Engineer: The target is a DUF736 domain-containing protein: MANIGTFTAQNNGFTGTVRTLTLNVKARFIPCDKSSEHAPDFRIQTLGGYDIGAAWQKISQAERPYLSVTLDDPSFPATLYARLIEEENGKHQLIWSRSKPSA

The starting nanobody is: DVQLVESGGGLVQPGGSLRLSCAASGFTLSDYTMGWFRQAPGKEREFIGTILGFNDYTWYAVSEKGRFTISRDNSKNTLYLQMNSLRPEDTAVYYCARLVPASNDNGKKYWGQGTLVTVSS

Analyst: All structures and binding effects here are computed predictions, not measurements.

Engineer: Numbering each chain sequentially, what does V100->W in the binder's CDR3 do?

Analyst: Predicted binding is about the same, so the start remains the incumbent. Valine lies against target R64, whereas tryptophan reaches target E88. Binder S103 and N104 lose hydrogen bonds to target E86 and R64, which may offset the new contact.

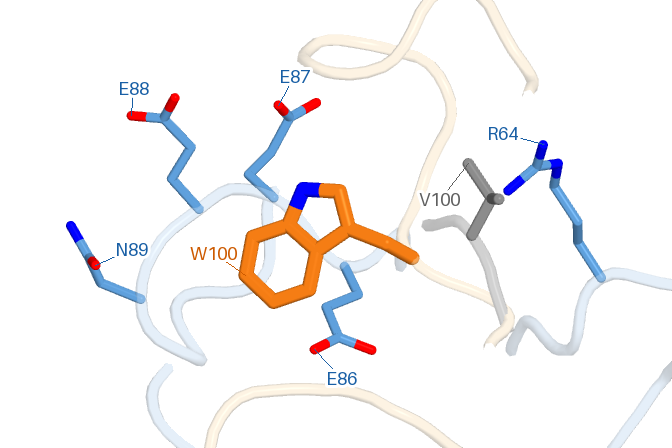
V100->W is shown near target R64 and E88, with the old side chain gray, the new one orange and target residues blue. Here and below, any dashes link polar atoms that lie close in one sampled model; the text goes by what most predictions agree on, which may be fewer bonds.

Engineer: What about Y57->L in CDR2?

Analyst: Predicted binding is far stronger, and this becomes the incumbent. Tyrosine touches target P31, F42 and Q57, hydrogen-bonding to the last. Leucine keeps F42 and meets target N12 and F14. Binder T58 and W59 gain hydrogen bonds to target Q57 and the K58 backbone, although CDR3 gives up some contacts. A smaller hydrophobe may let CDR2 settle closer to this aromatic patch.

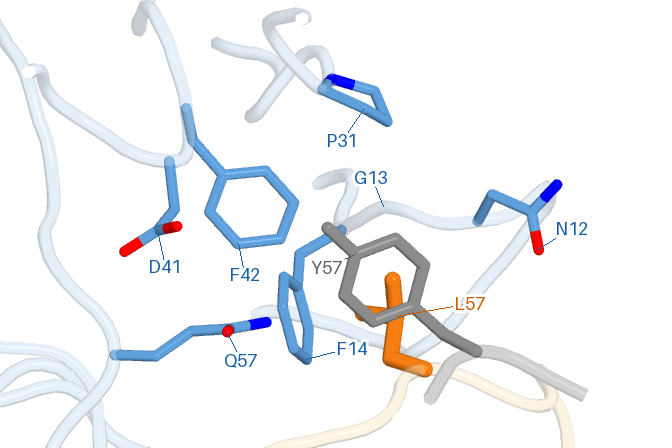
Y57->L is shown with target N12, F14, P31, F42 and Q57.

Engineer: And W59->D, also in CDR2?

Analyst: It makes predicted binding far weaker and is dropped. Tryptophan covers target Q57, K58, P65, Y66 and L67, hydrogen-bonding to the K58 and Y66 backbones. The aspartate variant cannot be placed reliably, so a penalty for putting a charge on that surface is only a guess.

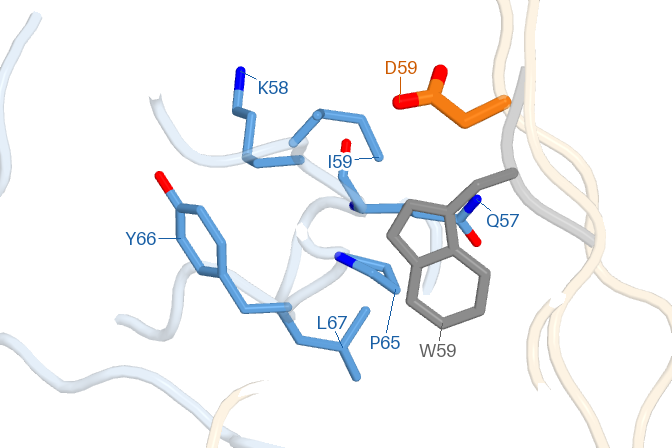
W59->D is shown with target Q57, K58, P65 and Y66.

Engineer: How does W59->Y compare with the incumbent?

Analyst: Predicted binding is weaker, so tryptophan stays. Tyrosine still touches target Q57 and K58 and bonds to the Q57 backbone, but misses P65, Y66 and L67. In this setting, the smaller ring apparently gives up more than it recovers.

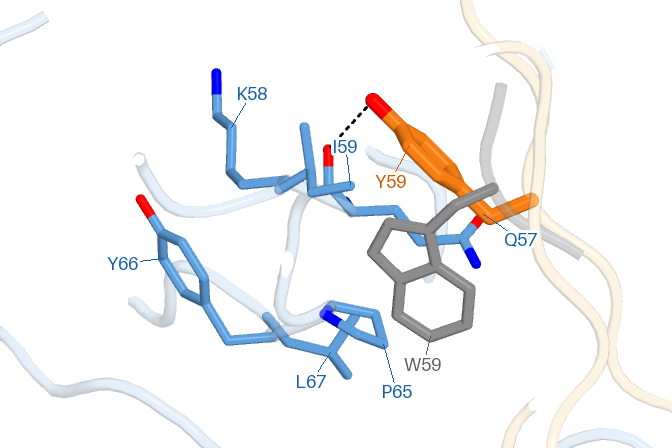
W59->Y is shown with target Q57, K58, P65 and L67.

Engineer: What happens with N55->F + W59->S + S103->K, across CDR2 and CDR3?

Analyst: The set is predicted to bind far more weakly and is discarded. In the incumbent, N55 touches target A9 and bonds to the G13 backbone, W59 covers its broad patch, and S103 bonds to target E87. The variant has no dependable binding mode, and no single replacement can be blamed.

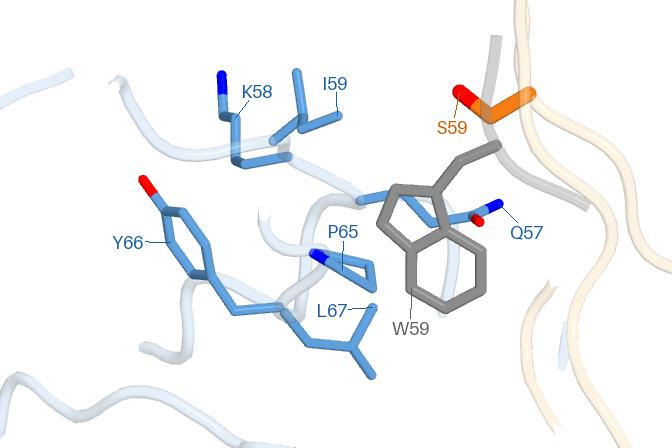
W59->S is shown with target Q57, I59 and P65.

Engineer: What does L57->W do in CDR2?

Analyst: Far weaker predicted binding leaves leucine in place. Tryptophan retains target N12 and F42 but trades F14 for P31, which tyrosine also touches. Both large aromatics thus miss F14, suggesting that leucine's shape suits this spot better.

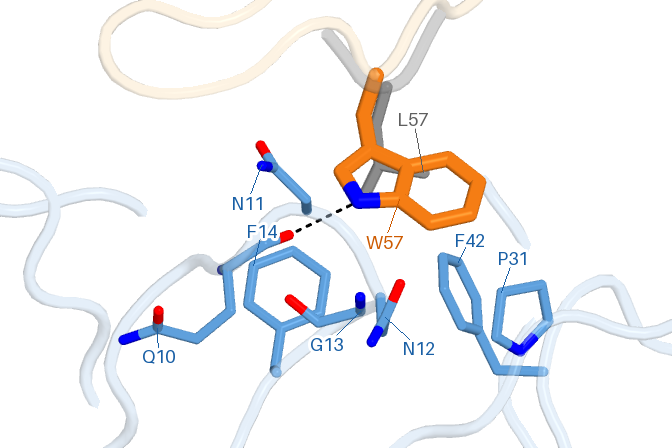
L57->W is shown with target N12, F14, P31 and F42.

Engineer: And T33->K + V100->W + S103->Y, in CDR1 and CDR3?

Analyst: Predicted binding is far weaker, and the incumbent holds. Binder T33, the V100 backbone and S103 hydrogen-bond to target E86, R64 and E87 respectively, but no trustworthy arrangement emerges for the variant. V100->W alone is neutral on the starting design, which casts suspicion on the other two without isolating either.

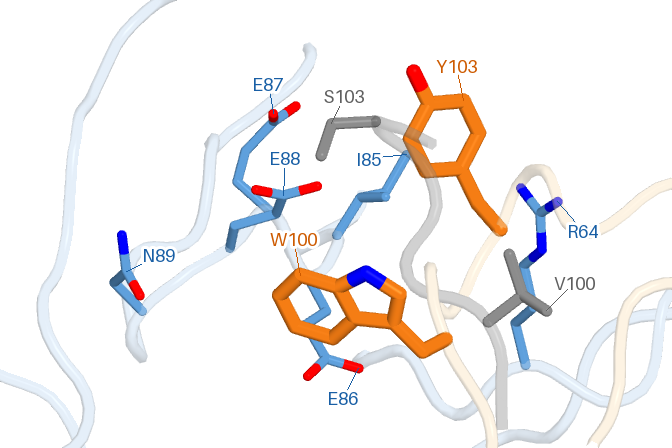
S103->Y and V100->W are laid onto the earlier design's pose, near target R64, E86 and E87.

Engineer: How does A102->W in CDR3 fare?

Analyst: Predicted binding is essentially unchanged, so alanine stays. Alanine only grazes target R64, I85 and E86. Tryptophan rests against target S60, R64, Y66 and I85, with a backbone-to-backbone hydrogen bond to E86. The contacts do not explain why this brings no gain.

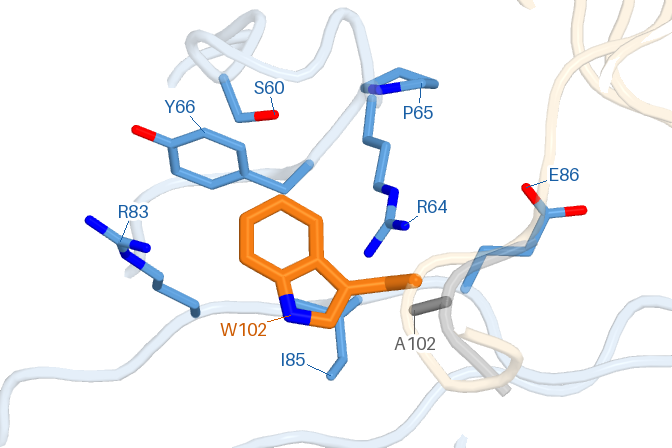
A102->W is shown with target S60, R64, Y66, I85 and E86.

Engineer: What about L52->V in CDR2?

Analyst: It weakens predicted binding and is not kept. Leucine reaches target F14, while valine makes no lasting target contact, probably because it is a carbon shorter. Binder A102 picks up target I85, apparently without making up the loss.

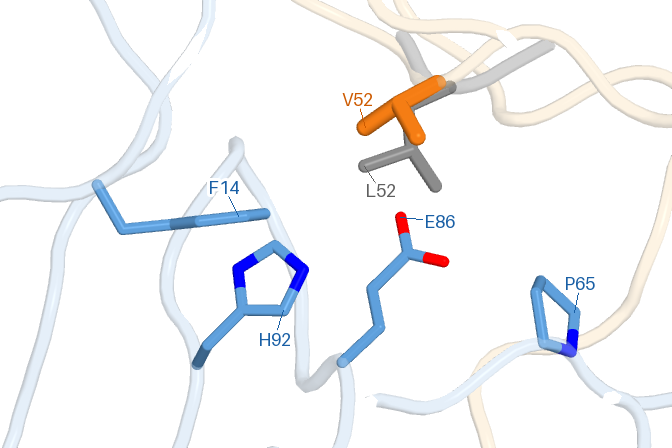
L52->V is shown with target F14, P65, E86 and H92.

Engineer: And T33->V in CDR1?

Analyst: Predicted binding becomes far weaker, so threonine stays. Both side chains touch target P65, but valine lacks the hydroxyl that bonds to target E86. Binder S103 also stops resting against target E87. Since threonine and valine are nearly the same shape, the missing hydrogen bond is the likely cause.

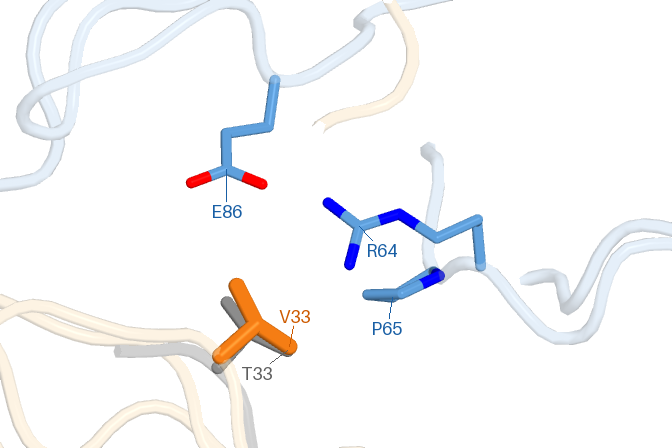
T33->V is shown with target R64, P65 and E86.

Engineer: What comes of T50->L + W59->T + S103->Y, in CDR2 and CDR3?

Analyst: This round gives weaker predicted binding, and the incumbent stands. Binder L50 adds target Q57 to threonine's P65 contact. T59 touches target F42 and bonds to Q57 but lacks tryptophan's bonds to the target backbone. Y103 stays against target E87 without serine's hydrogen bond, and binder N55 loses its bond to target G13. Those polar losses may matter, but the replacements cannot be separated.

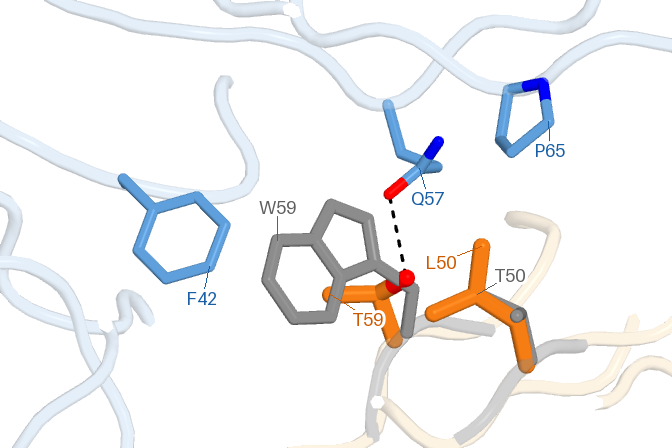
W59->T and T50->L are shown near target F42, Q57 and P65, with the old binder laid onto the new pose.

Engineer: What does G53->D do in CDR2?

Analyst: Predicted binding is far weaker, and glycine stays. Glycine just brushes target A9, and the aspartate variant finds no reliable placement. There may be little room for a side chain, or nearby target E86 may repel the acid.

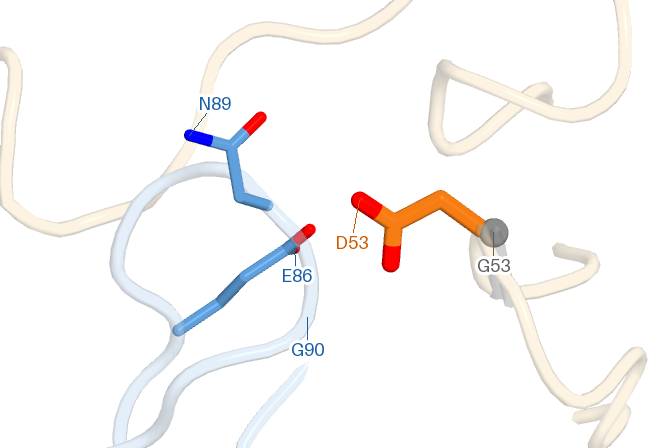
G53->D is shown with target E86, N89 and G90.

Engineer: And V100->A in CDR3?

Analyst: Stronger predicted binding makes this the incumbent. Both residues bond to target R64 through their backbone. With alanine, the backbone of binder P101 also bonds to R64, and framework F47 meets target E63. The smaller side chain may let the loop sit more snugly.

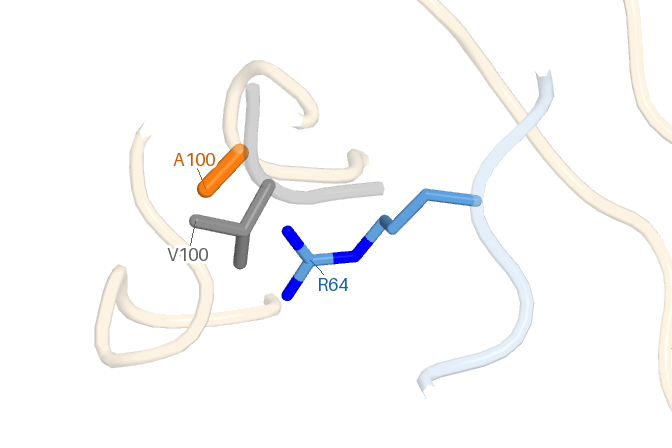
V100->A is shown with target R64.

Engineer: What about W59->S + D105->I + K109->D, in CDR2 and CDR3?

Analyst: Predicted binding is stronger, and all three enter the incumbent. Binder K109 puts a positive charge near target R64, whereas D109 forms a salt bridge with it. S59 gives up tryptophan's broad coverage but bonds to target Q57 and still touches target I59. D105 only skims target A62 and R64, and I105 has no persistent contact. Turning repulsion into attraction is a plausible reason, though no variant isolates it. W59->S also appears in a losing set, so its company seems to matter.

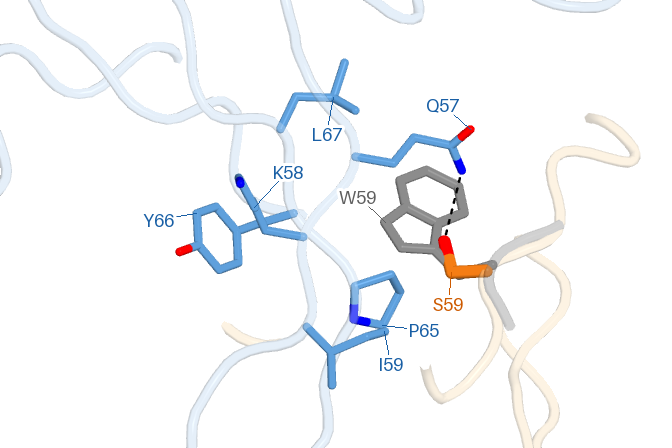
W59->S is shown with target Q57, K58, I59 and P65.

Engineer: How does T33->V fare on this incumbent?

Analyst: Again predicted binding is far weaker, and threonine is retained. Valine preserves the contact with target P65 and loses the bond to E86, this time with no other contact changing. That strengthens the case for the hydroxyl.

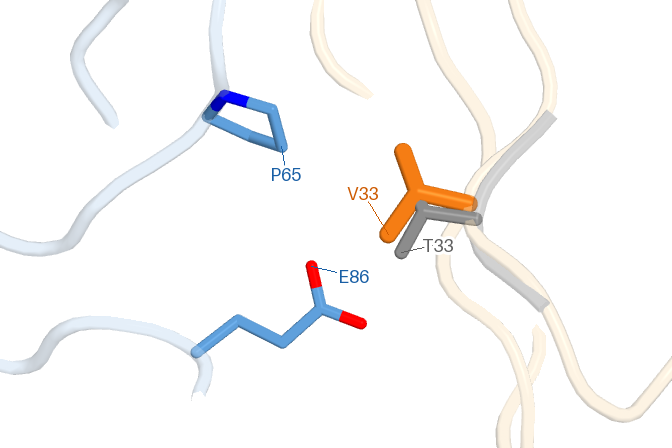
T33->V is shown with target P65 and E86.

Engineer: And T33->I + F54->S + S103->T, one in each CDR?

Analyst: Together they give far weaker predicted binding and are dropped. I33 touches target P65 and E86 without threonine's hydrogen bond. S54 keeps target G90 and bonds to E86, but loses phenylalanine's contacts with A9 and N89. T103 meets target I85 in place of serine's E87 contact and bonds to the E86 backbone. The lost hydroxyl at binder position 33 fits earlier rounds, though all three may contribute.

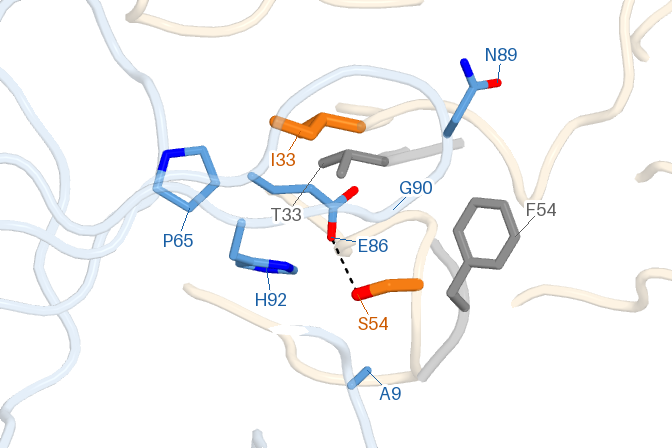
F54->S and T33->I are shown with target A9, P65, E86, N89 and G90.

Engineer: Which design comes out best overall?

Analyst: The one carrying Y57->L + W59->S + V100->A + D105->I + K109->D. Its predicted binding is far stronger than the start's, with a confidently modelled interface. Its sequence is: DVQLVESGGGLVQPGGSLRLSCAASGFTLSDYTMGWFRQAPGKEREFIGTILGFNDLTSYAVSEKGRFTISRDNSKNTLYLQMNSLRPEDTAVYYCARLAPASNINGKDYWGQGTLVTVSS

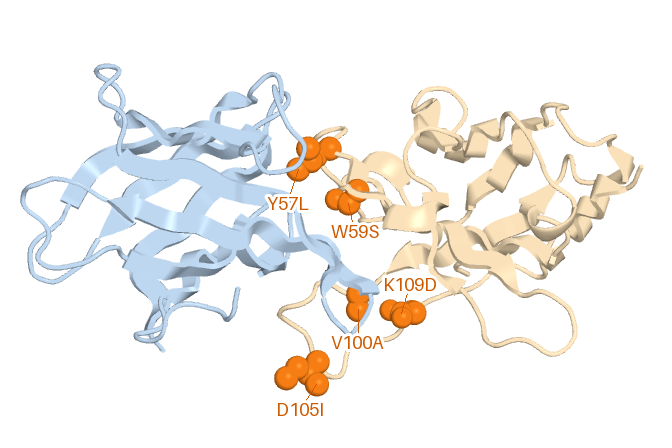
The final complex is shown with the target pale blue, the binder pale orange and side chains that differ from the start as orange spheres.

Engineer: What does this target want from a binder?

Analyst: The predictions favor threonine at binder position 33, offering a hydroxyl to target E86, and leucines at 52 and 57 against target F14. Near target R64 they favor a small residue at binder position 100 and, on the evidence of a combined replacement, an acid at 109. Binder F54, N55 and S103 supply a ring against target N89 and G90 and hydrogen bonds to the G13 and E86 backbones, though none is varied alone. At binder position 59, tryptophan beats tyrosine and aspartate, yet serine serves alongside I105 and D109.

On the binder, the predictions argue against losing the hydroxyl at 33, shortening 52, placing an acid at 53 or 59, and putting large aromatics at 57. Tryptophan at 100 or 102 makes new contacts without strengthening predicted binding.